# Mutations in a nanobody designed against a cyanobacterial aspartyl protease

The target is an aspartyl protease from Cyanobacteriota, or possibly one domain of it: MQGSLGENNELLFEIRLVTTDGIDFTIDAMLDTGFSGWLTLDIQDLDGLDVQYIGTQNMQLATGEEVEFNLYTGSIYFDRQEVNIIIHAALGIPQVLLGRQLLINRRLVVDISSSILTLGETTES

The starting nanobody, numbered sequentially rather than by an antibody scheme, is: QVQLQESGGGLVQAGGSLRLSCTASGRTDDILNQGWFRQAPGKEREFVATVDGDDGETDYADSVKGRFTISRDNAKNTVYLQMNSLKPEDTAVYYCAAVALDPDNPNSFEVYWGQGTQVTVSS

Modelled complex:
């Protein structure tokens, strides 16, 4: 899977959000290796997505701010594969974030000097 | 894999109570969340209640708040739904569900469902 670097070298990967009507919604999401989950979204962006509410979780952001997230099960296409994920949603989320749960058994390659951003598979048995 | 077995459904008069049970077996250590859903004839399956596997936090659909209580007995791997003040509109097949990490692909989770138990509330 190939990503792209943003203007400030943000690590961007394209994802497709699965919708209830089958018209999938494509966005760029920023990789945040400090986030242990799958995906964060603004709660307003959940409209039309095929998701199921499953509760809340308090999380501390890198700024030290504690935020209560609503949790949803849902599906995305990531690297041409449908993946079942838990979405962390709150109001006022300015950037869609990808977390470390999506990196499990993957090889991340970042080379800023060559403008290389890739996410491959490992040879996991 | 996780197997879920519901019990406790039946016929009850309006205003009555039932307690549903859901016992999990198999790979229960990977369960992230458990809950109850229901499906009335001709309707879509709807959320009823959940309990979080990490902190035990509970949540309910608005239609059942104050009447239904979800609880978990970790020693028995069992989740309960205490249903009080039952109404005819609570009539449905009740499904237990568990969200667990896929042991072969931890990038993803799986949802496991019970076979369902019928709850019928007569007026």

Every structure and binding effect described here is computed, not measured.

## N33Y

When N33Y is introduced into the binder's CDR1, the complex is predicted to be tighter. The starting design has no reliably modelled position on the target, whereas the mutant docks with Y33 against target I54, L71 and I86. A broad aromatic ring probably covers these aliphatic side chains better than a short, polar asparagine can. The mutant becomes the current lead.

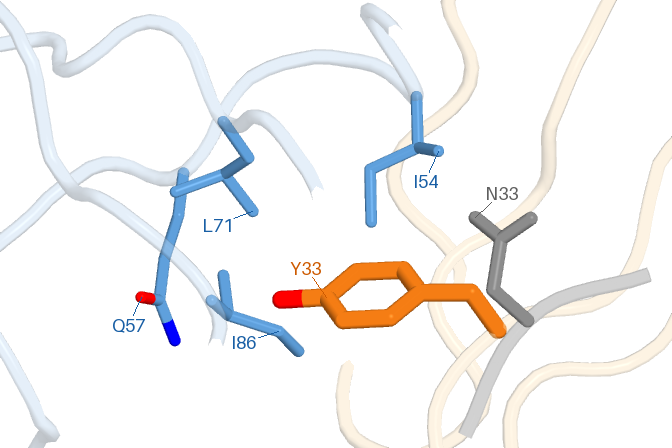
Binder mutation N33Y, with the old side chain in gray, the new one in orange, and target I54, Q57, L71 and I86 in blue. These views use one predicted model apiece and draw its polar contacts as dashes; the text goes by what most predictions agree on, which may be fewer bonds.

## F109Y

In the calculations, F109Y in CDR3 is predicted to leave binding essentially unchanged. Binder F109 rests on target T73, N84, I85 and I86, and its backbone hydrogen-bonds with N84. Tyrosine preserves most of this, adding a hydrogen bond to the backbone of target G74 but losing contact with I86. The gain and loss may cancel, and the lead keeps F109.

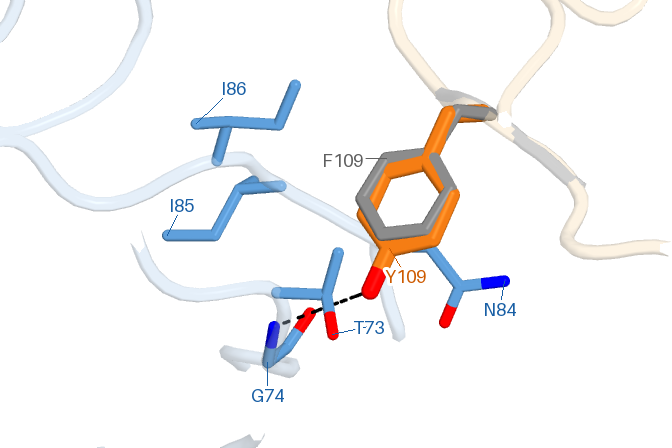
Binder mutation F109Y beside target T73, G74, N84, I85 and I86.

## S108L

Versus the current lead, the CDR3 mutant S108L is predicted to bind far worse. Binder S108 forms a hydrogen bond to the backbone of target N84; with leucine there, the nanobody can no longer be placed with confidence. Leucine is bulkier and has no hydroxyl, so crowding, loss of the bond or both could be responsible. The mutation is discarded.

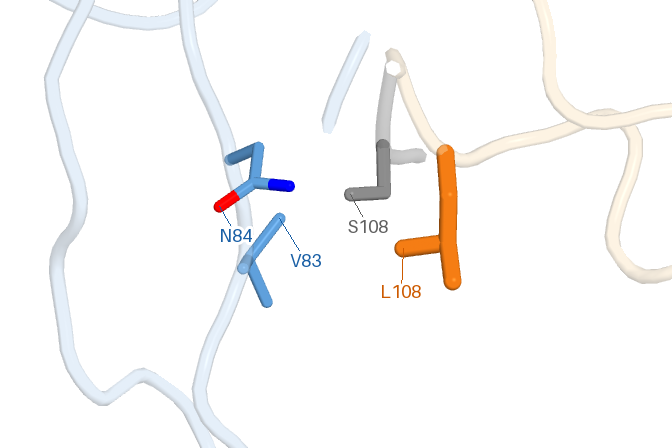
Binder mutation S108L, laid onto the earlier design's pose, with target V83 and N84.

## Y33Q

The Y33Q mutant is expected to show weaker binding than the current lead. Where the CDR1 tyrosine lies against target I54, L71 and I86, glutamine only grazes I54 and L71. Its polar amide seems a poor substitute for a ring on this hydrophobic patch, and Y33 stays.

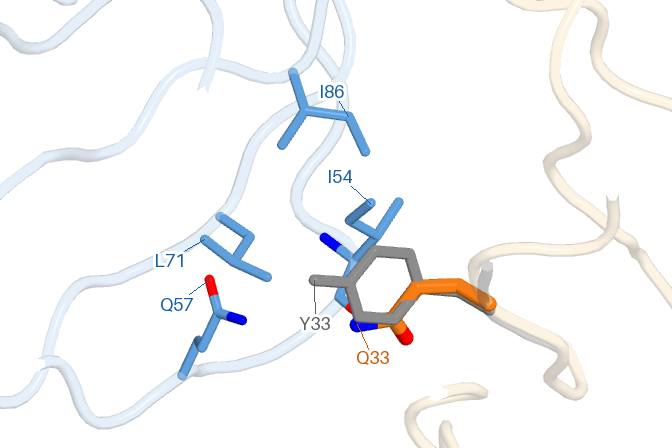
Binder mutation Y33Q with target I54, Q57, L71 and I86.

## Y33K

When Y33K is introduced, the modelled complex is about as tight as the lead's. Lysine maintains the packing against target I54 and L71, though not I86. Its charge sits at the end of a long hydrocarbon chain, which can plausibly stand in for part of the ring. Taken with the asparagine and glutamine results, this suggests that binder position 33 needs nonpolar reach more than aromaticity. With no clear gain, the lead retains tyrosine.

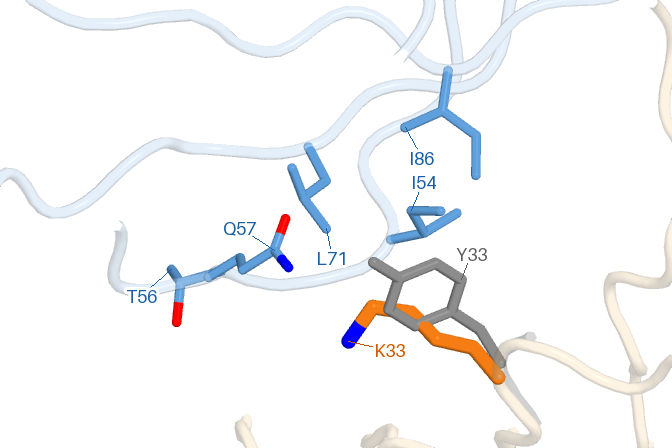
Binder mutation Y33K near target I54, T56, Q57, L71 and I86.

## T50L

The calculations predict that T50L, in CDR2, weakens binding. Binder T50 both touches target I54 and hydrogen-bonds to its backbone, while the mutant has no dependable binding pose. Leucine might seem a natural partner for isoleucine, but its side chain takes up more room and cannot make that bond. The site appears to suit a small hydroxyl-bearing residue, and T50 is kept.

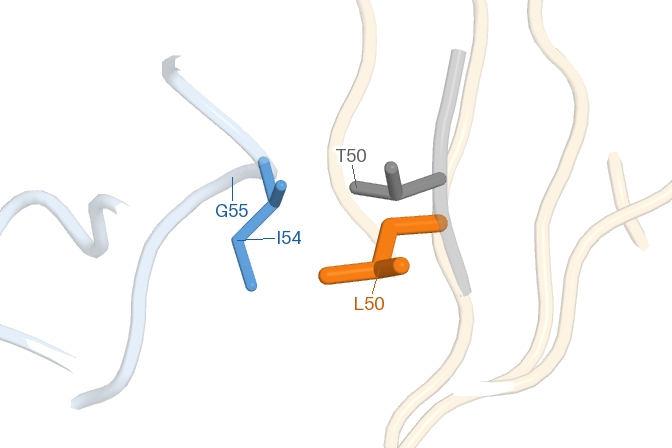
Binder mutation T50L next to target I54 and G55.

## S108Y

Compared with the current lead, S108Y is computed to bind worse. As with leucine, the serine that bonds to the backbone of target N84 is gone, and the nanobody's placement becomes uncertain. Tyrosine has a hydroxyl, but carries it at the far end of a rigid ring, probably too distant from the CDR3 backbone to do the same job. The lead keeps S108.

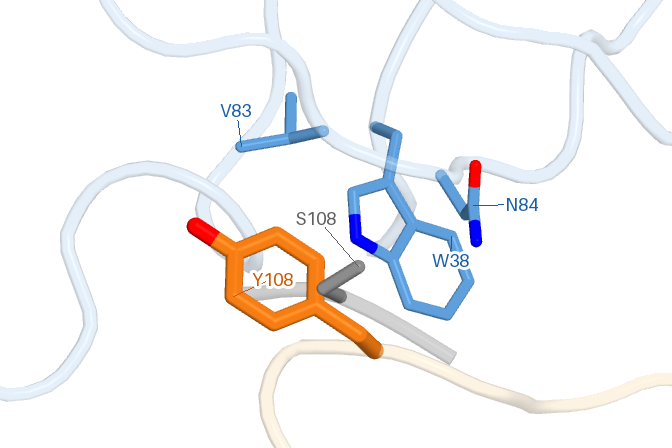
Binder mutation S108Y with target W38, V83 and N84.

## D59P

The CDR2 mutant D59P is expected to show stronger binding than the current lead. Binder D59 hydrogen-bonds to target Y53 and sits against G55. Proline keeps the G55 contact and gives up the bond, so the contacts do not explain the improvement. Proline may stiffen the local backbone, or removing a charge may make this surface easier to bury, but both ideas are conjecture. D59P joins N33Y in the lead.

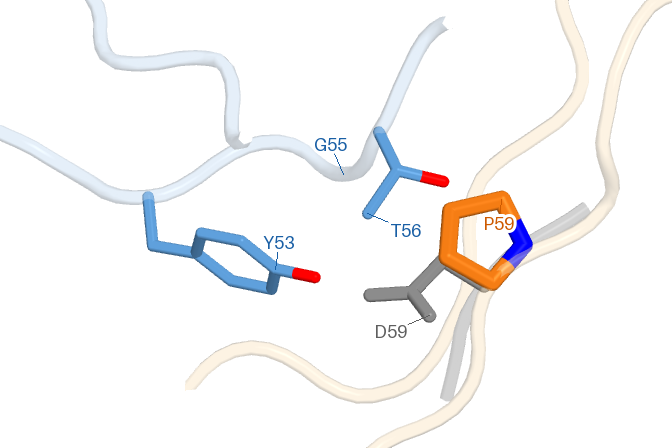
Binder mutation D59P beside target Y53, G55 and T56.

## F109I

When F109I is introduced into CDR3, the predicted complex is much tighter. Like phenylalanine, isoleucine contacts target T73, N84, I85 and I86, and its backbone still bonds with N84. It also reaches target W38. Elsewhere in the loop, binder V99 now meets target T73 and I86, and binder V111 meets T73.

A smaller residue thus yields more extensive packing. A reasonable inference is that the compact, branched side chain lets CDR3 settle more closely onto the target's strands than either aromatic ring does. F109I is carried forward with N33Y and D59P.

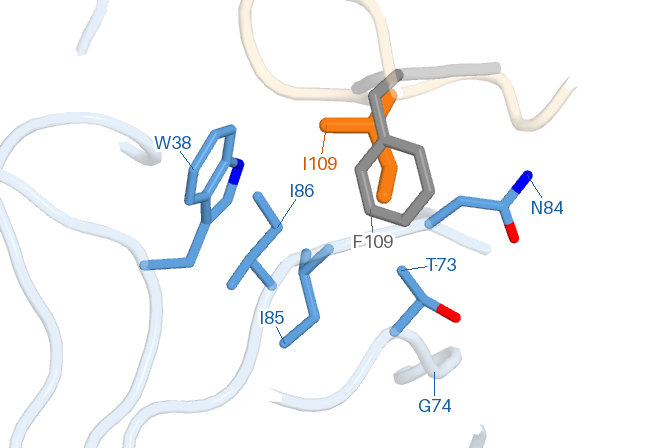
Binder mutation F109I among target W38, T73, G74, N84, I85 and I86.

## P106M

In the calculations, P106M leaves predicted binding about where it was. At this CDR3 position, proline and methionine both lean on target I104 and hydrogen-bond through their backbone to target Q101. A backbone bond can survive a change of side chain, and methionine's extra length finds no new partner. The mutation is not adopted.

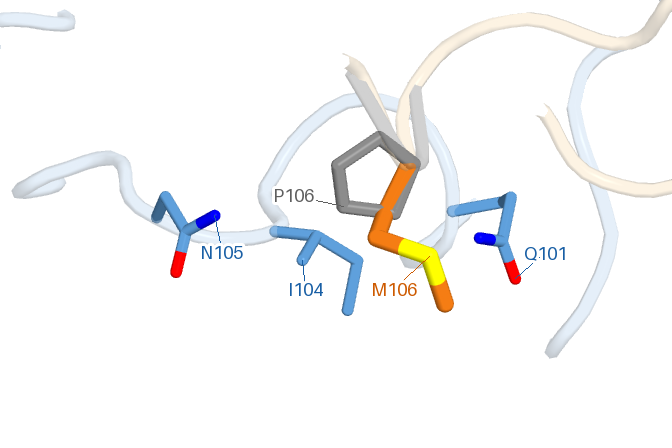
Binder mutation P106M with target Q101, I104 and N105.

## I109D

Versus the current lead, I109D is predicted to bind far worse. Aspartate retains the main-chain hydrogen bond with target N84 and still touches N84 and I85, but loses isoleucine's packing against W38, T73 and I86. Placing a carboxylate in these largely nonpolar surroundings probably also costs favorable interactions with water. Backbone pairing alone appears insufficient here, and the lead keeps I109.

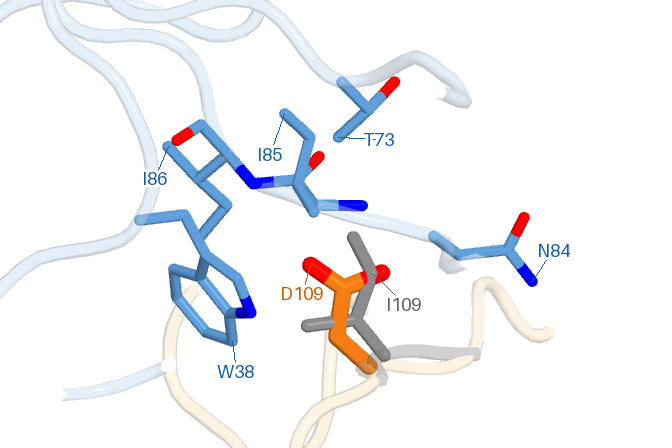
Binder mutation I109D among target W38, T73, N84, I85 and I86.

## G53W

The G53W mutant is expected to bind on a par with the current lead. Neither glycine nor tryptophan makes a persistent contact with the target from this CDR2 position. Even a large hydrophobic side chain seems to offer little when it has no partner, so binder G53 remains.

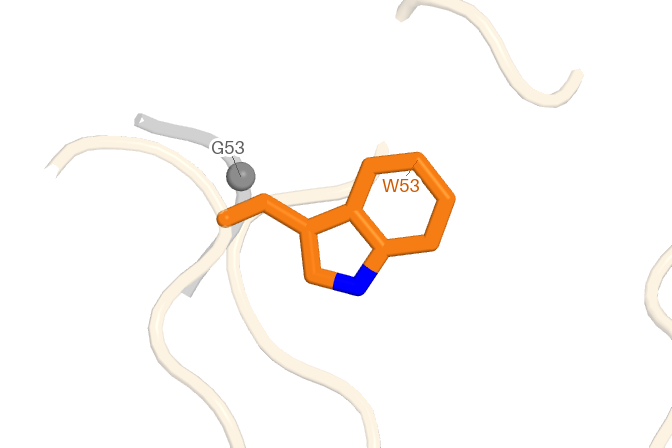
Binder mutation G53W, with no target residue near enough to be drawn.

## V99I

With V99I introduced into CDR3, the computed strength of the complex is scarcely different. Valine and isoleucine both nestle against target T73 and I86. Both are branched and nonpolar, and valine apparently already supplies the useful surface. The lead retains V99.

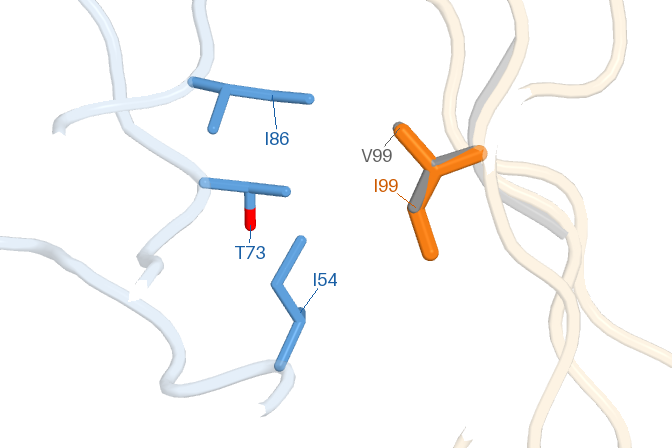
Binder mutation V99I near target I54, T73 and I86.

## P106L

The calculations predict little change in binding for P106L. Leucine reproduces proline's backbone hydrogen bond to target Q101 and its contact with target I104. Together with methionine, it suggests that this binder position accepts nonpolar side chains of quite different shapes. Proline stays.

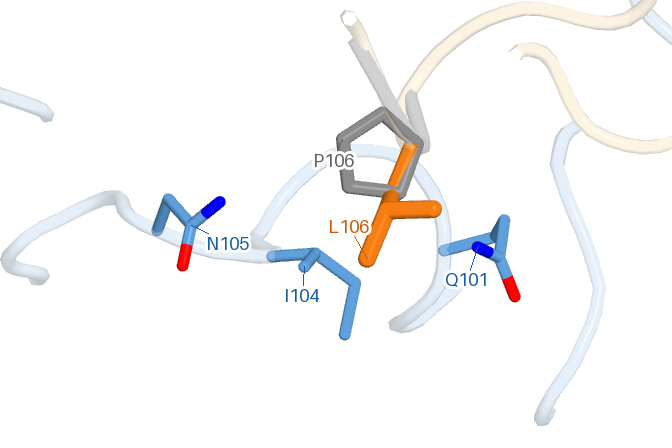
Binder mutation P106L beside target Q101, I104 and N105.

## S108T

Relative to the current lead, S108T is predicted to bind about equally well. Threonine preserves serine's hydrogen bond to the backbone of target N84. Unlike leucine and tyrosine, it holds a hydroxyl close to the main chain, supporting the inference that binder position 108 needs a small hydrogen-bonding residue. The added methyl brings no evident benefit, and S108 is retained.

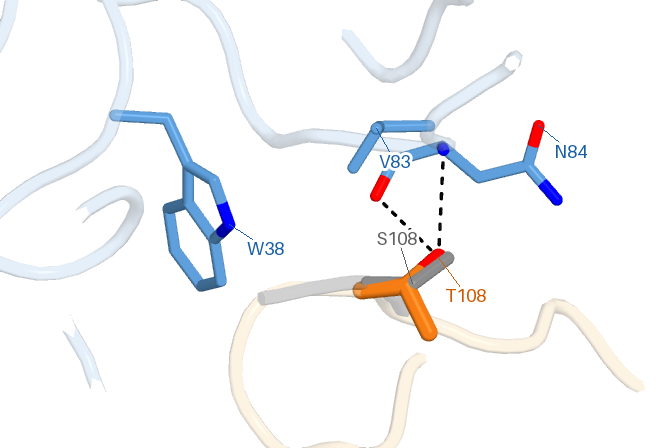
Binder mutation S108T with target W38, V83 and N84.

## N33Y, D59P and F109I together

The best design overall carries N33Y, D59P and F109I. It is predicted to bind far better than the starting nanobody, and its interface is modelled with confidence.

Its sequence is: QVQLQESGGGLVQAGGSLRLSCTASGRTDDILYQGWFRQAPGKEREFVATVDGDDGETPYADSVKGRFTISRDNAKNTVYLQMNSLKPEDTAVYYCAAVALDPDNPNSIEVYWGQGTQVTVSS

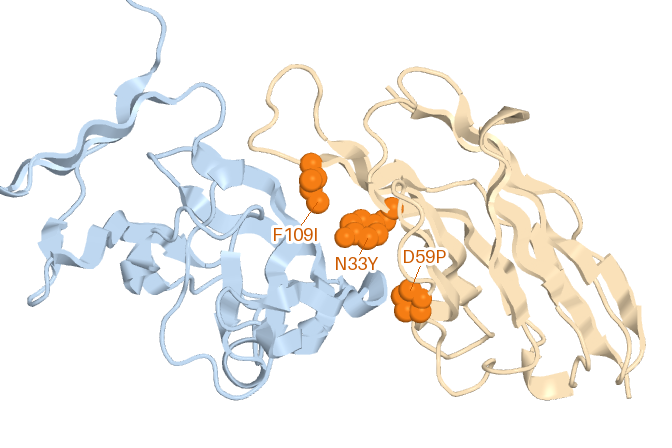
The whole final complex, with the target in pale blue, the binder in pale orange, and the side chains introduced by N33Y, D59P and F109I as orange spheres.

The predictions favor a binder whose CDR3 lies along the target strand containing N84, I85 and I86. Binder position 109 does best with isoleucine, a compact hydrophobe that also reaches target W38, while position 108 suits serine or threonine bonded to the backbone of target N84. Binder V99, L101 and V111 extend the packing over target T73, I86 and W38. Binder N107, which is not varied, adds hydrogen bonds with target W38, Q101 and I104.

Outside CDR3, the predictions favor tyrosine or the long chain of lysine at binder position 33; in the final complex, Y33 covers target L71 and I86. They prefer threonine to leucine at position 50, where it bonds to the backbone of target I54, and proline to aspartate at 59, against target G55. The binder's framework residues F37 and F47 together cover target Q52 through G55, and binder E57 bonds to target N58, although no mutant tests their contributions.

Extra bulk at binder positions 53, 99 and 106 brings no predicted gain. The choices to avoid are polar amides at 33, leucine at 50, large side chains at 108, and aromatic rings or especially aspartate at 109. Overall, the predictions favor well-fitted nonpolar side chains on this target's hydrophobic patches and small hydroxyl-bearing ones where its backbone offers a hydrogen bond.